The starting design is a nanobody that sits against a helix and the neighboring loops of a putative bacterial MerP protein. Residues are numbered sequentially along each chain, not by an antibody scheme.

Target sequence: MKILSILLIFWLGMGEGDKDIQKTEIKTSAVCDHCKERLDKALKEVEGLKYAFLDLKTFNLKVKYDAEIISLDEIRTLVSKIGYDADDVPANPASYDKLDGCCKKGAH

Starting nanobody: QVQLQESGGGLVQPGGSLRLSCAASGSTFSVFLMGWYRQDPGKGRELVALITDDGYAQYAGSVKGRFTISRDNAKNTVYLEMSSLKPEDTAVYYCNAILEGEDGTFKLFWGQGTQVTVSS

Predicted complex (target, then binder):
């Protein structure tokens, strides 16, 4: 009744990559397609950041990252430097001032 | 090529103090963000503290009130003042830096680590 085929599952199901990989959402002040393009460009090649996607319905930035390489706090600080609020981290004022008017708070 | 060099680690008794330093060299890029991480054997790295070029700082809850991060932008150097050290602060401490490129992209660099041991 006990079958050795279970041993193959142990090799495939180790999930070692998942222990280093975190997924979360960051609330942002980014509200439009232009904001999404700025975030995509700036974050595209950040080491350890596997995925970043601005959801235009919620204004949350969905992120997948390797916590061995970059922290969530660093990602929030990068979003701030791009010009947007990131959870409790306020937008960098100089970066915010350089945003196009459509990307500023209160523009829609 | 950017290089990060940590120093100031060592052996200290519980309740003691240490000052870590990390100097960034070898780049014309602006150093935006510098941080300290630590790692126990067999565990992942955890952020200890970070600081931006304009002085915005954050700390892990476990070190808040005991550790202070600061930086000297003229020297591209970050410091970690550690006080009231506990055995659980024993770890390899790593510096990292995030540089902003001309095109608005970011590059991340790591130091080699410095050992801090808190033991009686």
């Amino acid at each position: 009744m006990k079958i050795l085929s279970i041993l193959l599952i142990f090799w495939l199901g180790m999930g070692e990559g998942d222990k280093d990989i975190q997924k979360t959402e960051i609330k942002t002040s980014a509200v439009c397609d232009h904001c999404k393009e700025r975030l995509d460009k700036a974050l595209k090649e950040v080491e350890g950041l596997k995925y970043a996607f601005l959801d235009l319905k919620t204004f949350n930035l969905k992120v997948k990252y390797d916590a061995e390489i970059i922290s969530l706090d660093e990602i929030r600080t990068l979003v701030s430097k791009i010009g947007y609020d990131a959870d409790d981290v306020p937008a960098n004022p100089a970066s915010y001032d350089k945003l196009d008017g459509c990307c500023k708070k209160g523009a829609h | 090529q950017v290089q990060l060099q940590e120093s100031g680690g060592g052996l200290v008794q519980p309740g003691g103090s240490l000052r870590l330093s990390c100097a960034a060299s070898g780049s014309t890029f602006s150093v935006f963000l510098m941080g300290w991480y630590r790692q126990d054997p067999g565990k992942g790295r955890e952020l200890v503290a970070l600081i931006t070029d304009d002085g915005y700082a954050q700390y892990a809850g476990s070190v808040k009130g005991r550790f202070t991060i600061s930086r000297d932008n003229a020297k591209n150097t970050v410091y970690l003042e550690m006080s009231s050290l506990k055995p659980e602060d024993t770890a390899v401490y790593y510096c990292n830096a995030i540089l902003e490129g001309e095109d608005g992209t970011f590059k991340l660099f790591w130091g080699q680590g410095t050992q801090v041991t808190v033991s009686s």

The nanobody's three binding loops, CDR1 to CDR3, converge on the target helix that carries D73, E74, T77, L78, K81 and I82, while its framework lies along the target loop from E68 to S71. Every structure and change in binding here is a computational prediction, not an observation. Each candidate is built on, and compared with, the best design so far, called the reference.

We begin in the nanobody's CDR1 with L33R, and predicted affinity decreases sharply. The leucine rests against the target's E74 and T77. Arginine might seem a natural partner for the glutamate, but the candidate has no reliable binding pose, so we can only infer that a long, charged side chain fits poorly here.

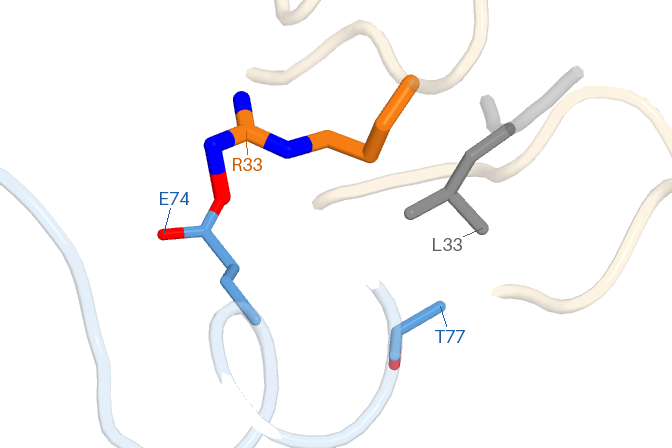
L33R near the target's E74 and T77, with the old side chain in gray, the new one in orange and target residues in blue. Here and below, any dashes link polar atoms that lie close in one sampled model; only those that persist from model to model count as bonds in the text.

F106E, in CDR3, is computed to be strongly unfavorable. The phenylalanine fills a largely hydrophobic patch formed by the target's V46, L78, K81 and I82. The new complex is too uncertain to read, but burying a carboxylate there would probably be costly, even beside a lysine.

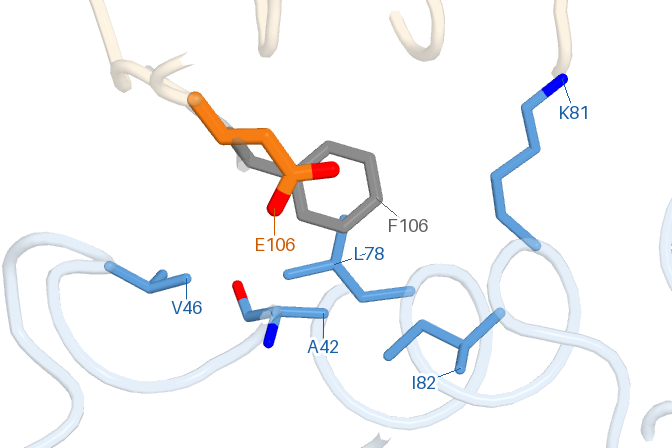
F106E laid onto the earlier design's pose, with the target's A42, V46, L78, K81 and I82.

F106L also ranks far lower, again without a trustworthy pose. Leucine keeps the hydrophobic character, so charge cannot be the whole story at this position. The patch seems to need the size or flat shape of the ring.

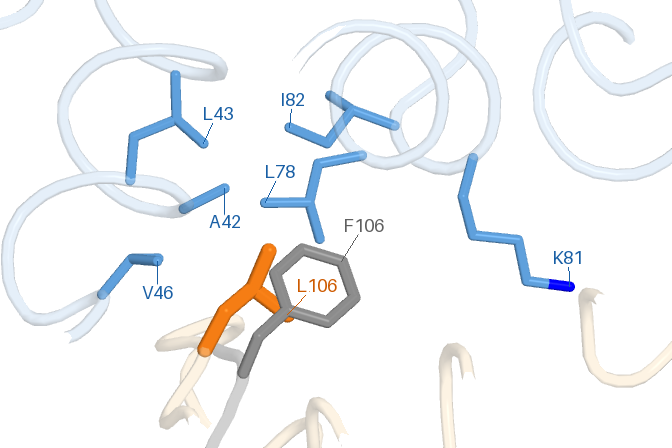
L106 and the original phenylalanine in a close-up of F106L, with the target's A42, V46, L78, K81 and I82.

With D54Y, in CDR2, predicted affinity increases. The aspartate only grazes the target's N92, whereas tyrosine settles against it; elsewhere, the nanobody's Y37 loses its close fit with the target's S71. Either the added contact or the removal of a negative charge could be helping. This candidate becomes the reference.

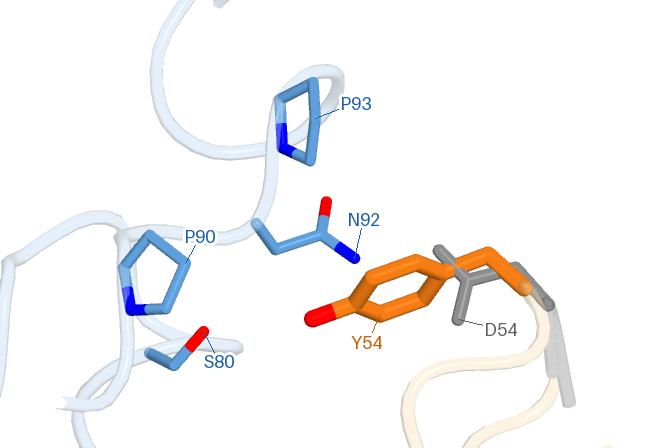
D54Y with the target's S80, P90, N92 and P93.

Back in CDR3, L108K is computed to be favorable. Leucine touches the target's I70. Lysine lies along both I69 and I70, hydrogen-bonds to the I69 backbone and forms a salt bridge with E74. The nanobody's Y37 also gains a hydrogen bond to the I69 backbone, while its N96 gives up one to E74. A slender chain with a charged tip plausibly suits this mix of nonpolar and acidic surface, and K108 is carried forward.

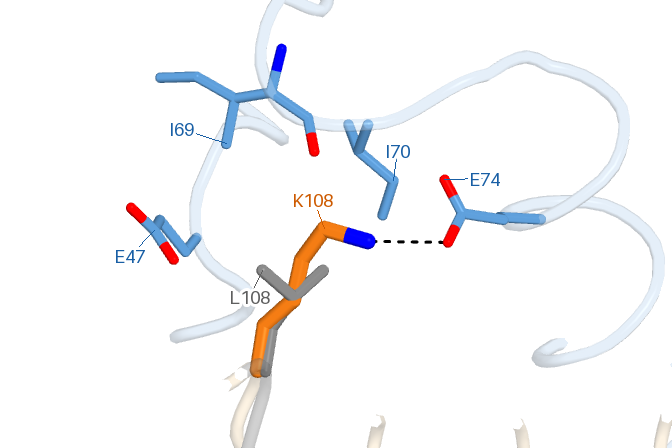
L108K with the target's E47, I69, I70 and E74.

D103P, also in CDR3, ranks lower. Both side chains merely brush the target's K41, so direct contacts explain little. The nanobody's E100 fits less closely against the target's K81, although L33 and Q58 gain contacts with T77. Proline may constrain the loop awkwardly.

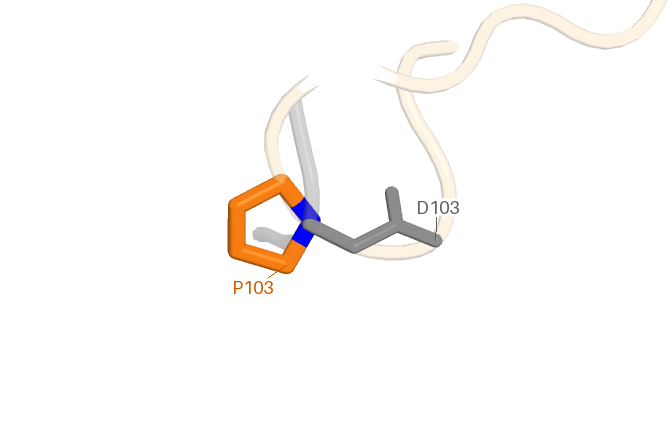
D103P, with no target residue close enough to be drawn.

F32I, in CDR1, leaves predicted affinity about the same. Phenylalanine spans the target's T77, L78 and K81, while isoleucine reaches only K81. The neighboring L33 picks up contact with T77, which may compensate. The reference keeps its phenylalanine.

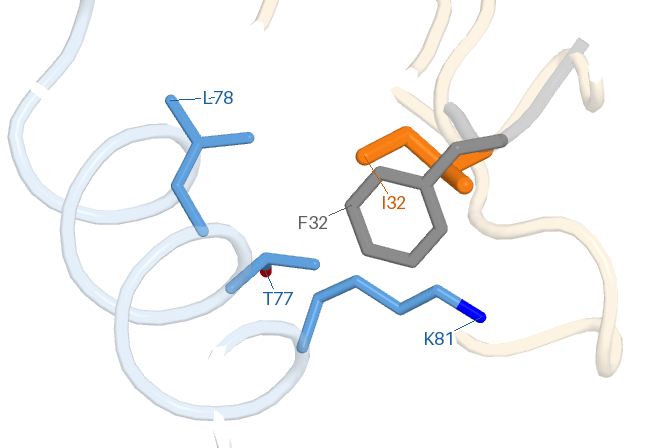
F32I with the target's T77, L78 and K81.

When we make K108W in CDR3, predicted affinity decreases steeply. Tryptophan touches the target's I70 and L78 and hydrogen-bonds to E74, but the salt bridge and the contacts with I69 disappear. The nanobody's F32, L33 and Y37 lose contact with T77, E74 and I69 respectively, though L33 gains T77. These scattered losses suggest that the bulky ring disturbs how the two proteins sit together.

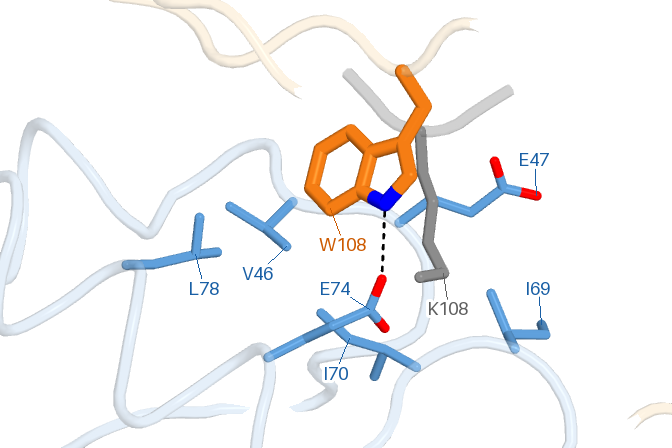
K108W with the target's V46, E47, I69, I70, E74 and L78.

The CDR2 substitution L50Y ranks higher. Leucine already lies against D73, E74 and T77 on the target helix. Tyrosine keeps those contacts and adds hydrogen bonds to T77 and the D73 backbone. Farther away, the nanobody's F106 gains a backbone-to-backbone hydrogen bond with the target's A42, and K108 reaches E47, while Y56 slips away from V89. The ring, its hydroxyl or both could be responsible. Y50 joins Y54 and K108 in the reference.

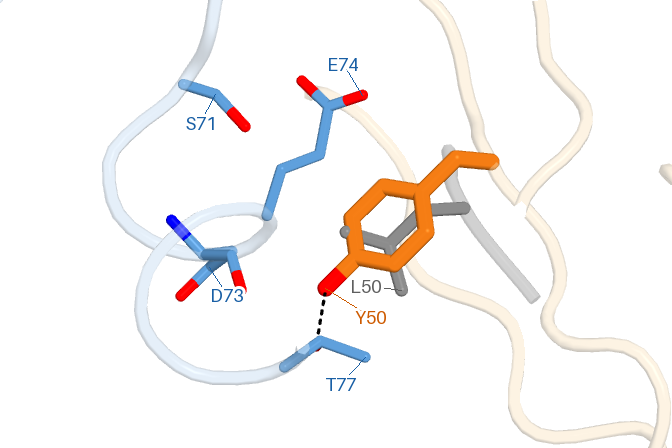
L50Y with the target's S71, D73, E74 and T77.

Y54P, in the same loop, is computed to be roughly neutral. By now the tyrosine only skims the target's N92, and proline makes no lasting contact. The earlier gain may therefore owe more to removing aspartate than to adding a ring, though the surrounding design has changed since. Y54 stays.

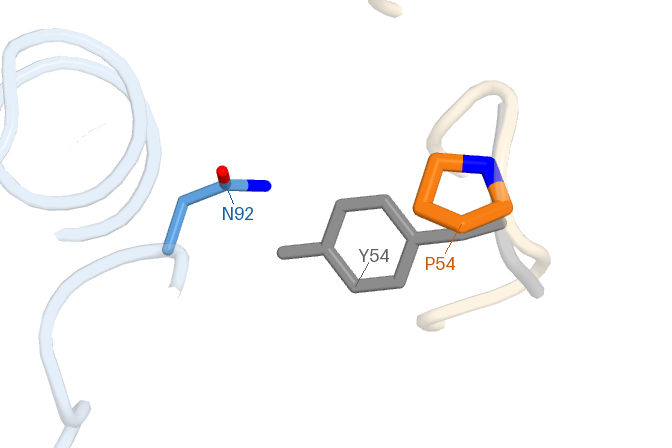
Y54P with the target's N92.

Returning to CDR1, F32Q ranks about level with the reference. Glutamine gives up the target's T77 and L78, but touches K81 and hydrogen-bonds to it. That lysine trades its salt bridge with the nanobody's E100 for one with D53, and loses contact with F106. Such exchanges may cancel out, and position 32 appears to accept polar and nonpolar residues alike.

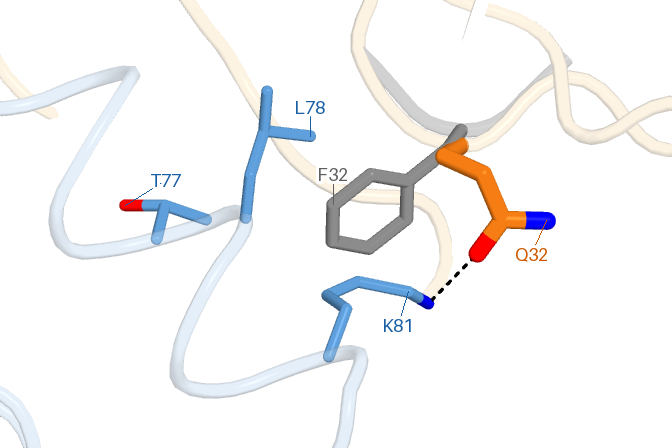
F32Q with the target's T77, L78 and K81.

K108L restores the original CDR3 residue, and predicted affinity hardly changes. Leucine retains contact only with the target's E47, losing I69, I70 and the salt bridge to E74, and the nanobody's F106 lets go of A42. The contacts do not explain so little change. Lysine's earlier advantage may depend on context, perhaps mattering less once Y50 is present. The reference keeps K108.

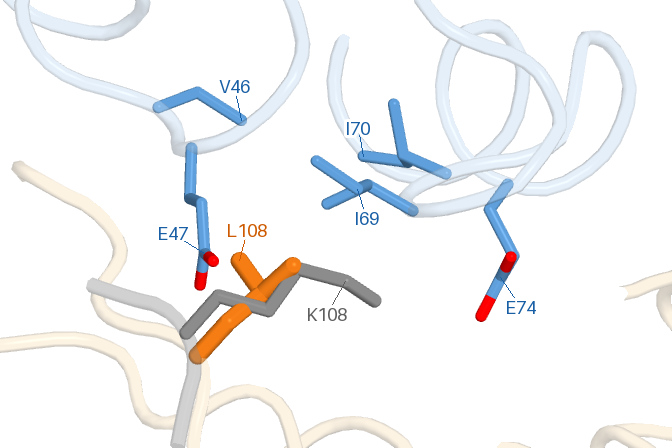
K108L with the target's V46, E47, I69, I70 and E74.

Y50F, in CDR2, is computed to be neither favorable nor unfavorable. Phenylalanine lacks the hydroxyl and loses both hydrogen bonds, yet still covers the target's D73, E74 and T77. This points to the ring as the main source of the benefit. Tyrosine is retained.

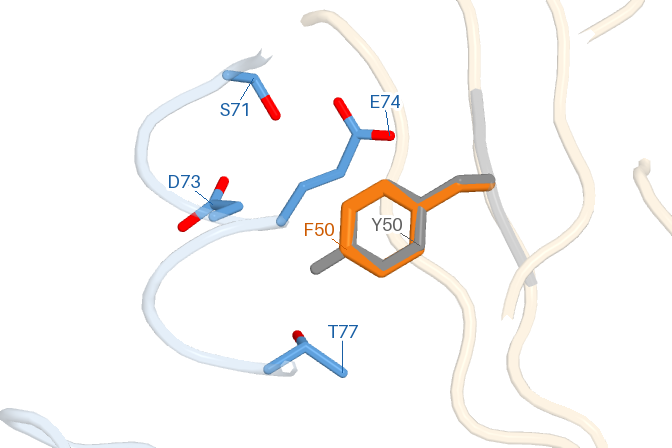
Y50F with the target's S71, D73, E74 and T77.

Further along CDR2, Y56F makes no appreciable difference to predicted affinity. Tyrosine has only glancing contact with the target's T77 and V89, and phenylalanine with T77 alone. The hydroxyl seems to have little to do at this edge of the interface.

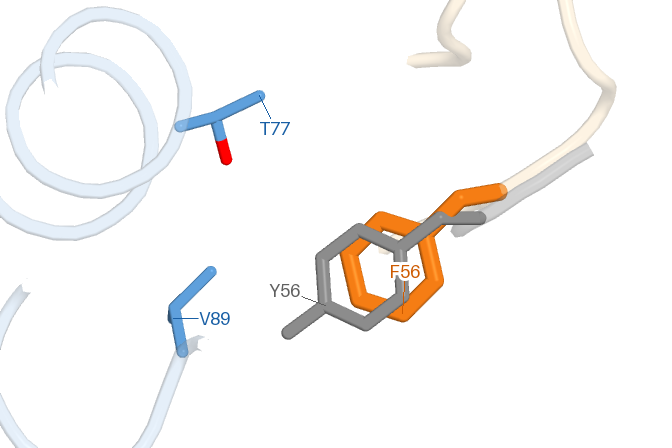
Y56F with the target's T77 and V89.

With Y50S, predicted affinity decreases. Serine has a hydroxyl but apparently lacks the reach to use it, and this CDR2 position loses all steady contact with the target's D73, E74 and T77. The hydrogen bond between the nanobody's F106 and the target's A42 also goes. New contacts from the nanobody's L33, L47 and Y56 do not seem to replace the ring.

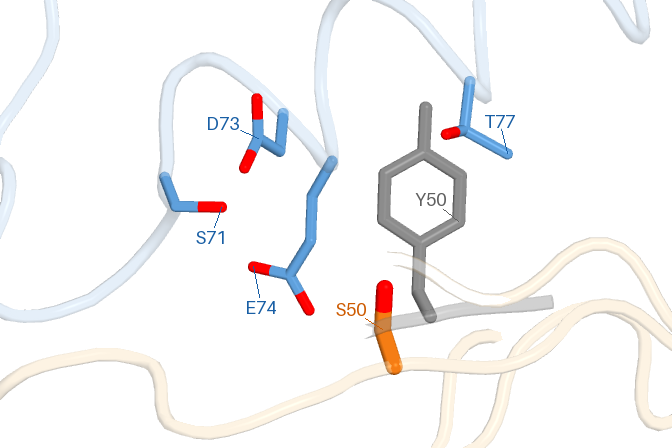
Y50S with the target's S71, D73, E74 and T77.

E100W, in CDR3, ranks much the same as the reference. Glutamate forms a salt bridge with the target's K81; tryptophan instead lies against A42, K81 and I82. The nanobody's F106 gains contact with L43 and V46, while its K108 loses I70. Nonpolar contact plausibly makes up for the lost charge pair, and E100 remains.

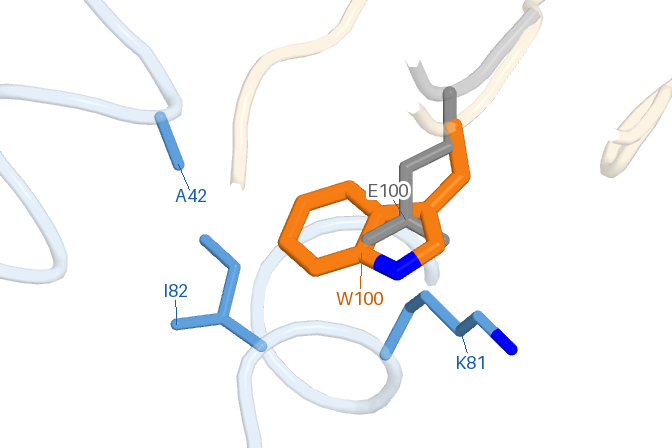
E100W with the target's A42, K81 and I82.

Y50G is computed to be unfavorable. With no side chain, this CDR2 position leaves the target's D73, E74 and T77 without their partner. The nanobody's Q58 gains contact with D73, but its F106 again loses the hydrogen bond to A42. As with serine, the likely cost is the missing bulk against the helix.

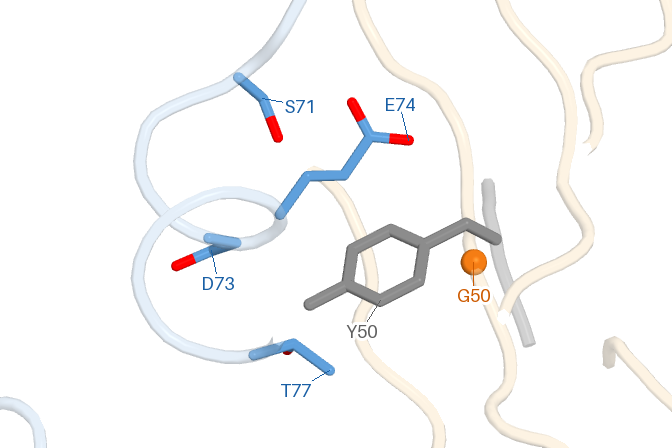
Y50G with the target's S71, D73, E74 and T77.

For D103N, in CDR3, predicted affinity holds about steady. Asparagine, like aspartate, makes only fleeting contact with the target's K41. The charge thus looks dispensable, which supports the idea that proline's penalty comes from its effect on the backbone.

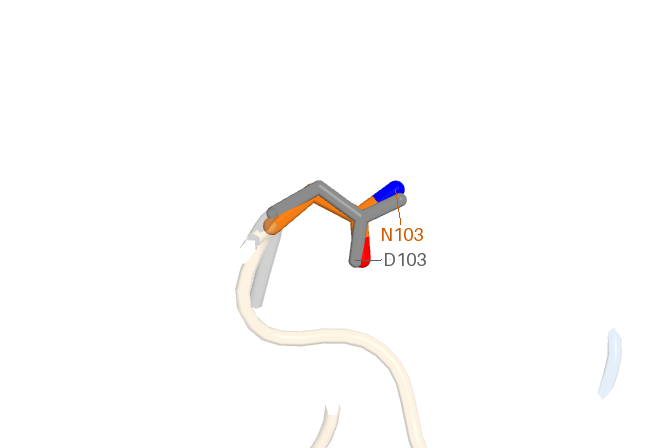
D103N, with no target residue near enough to be shown.

T52A, in CDR2, ranks neither higher nor lower. Threonine just brushes the target's T77, and alanine has no persistent contact, while the nanobody's L33 gains contact with T77. There seems to be little to lose here, and the reference stands.

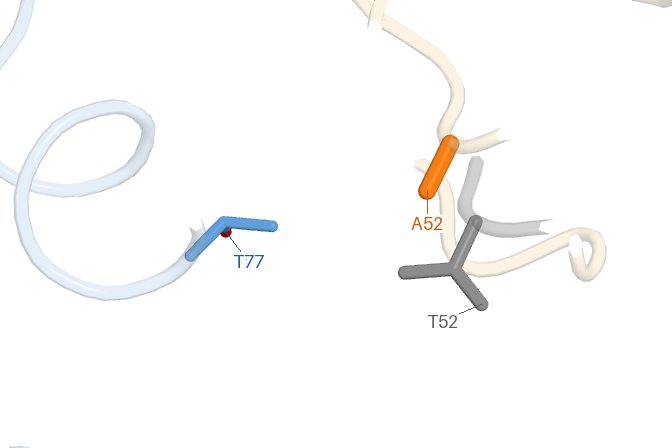
T52A with the target's T77.

The best design overall carries L50Y, D54Y and L108K. It ranks far higher than the starting nanobody, and its interface is predicted with confidence.

Final nanobody: QVQLQESGGGLVQPGGSLRLSCAASGSTFSVFLMGWYRQDPGKGRELVAYITDYGYAQYAGSVKGRFTISRDNAKNTVYLEMSSLKPEDTAVYYCNAILEGEDGTFKKFWGQGTQVTVSS

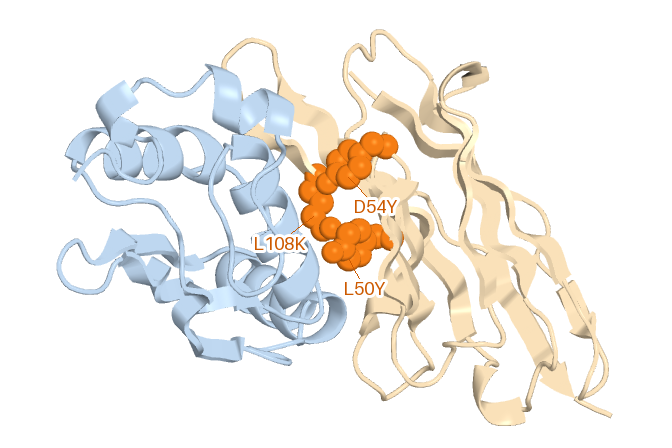
The whole final complex, with the target in pale blue, the nanobody in pale orange and the side chains that differ from the start as orange spheres.

So what does this target want from a binder? The predictions favor two aromatic anchors: phenylalanine at nanobody position 106, against the target's A42, L78, K81 and I82, and tyrosine or phenylalanine at position 50, across D73, E74 and T77. They also favor keeping L33 beside the target's E74. Position 108 suits a lysine reaching I69 and E74, although leucine ranks similarly in the final setting, and position 54 does well with tyrosine or proline in place of aspartate. The framework residues Y37, R45, L47 and W110 line the target loop from E68 to S71, but their importance is untested.

Positions 32, 52, 56 and 100 tolerate the substitutions tried, and position 103 accepts asparagine. The predictions argue against replacing the ring at 106 with leucine or glutamate, shrinking position 50 to serine or glycine, and introducing arginine at 33, tryptophan at 108 or proline at 103. Overall, they appear to reward side chains of the right size and shape more consistently than any single hydrogen bond or salt bridge.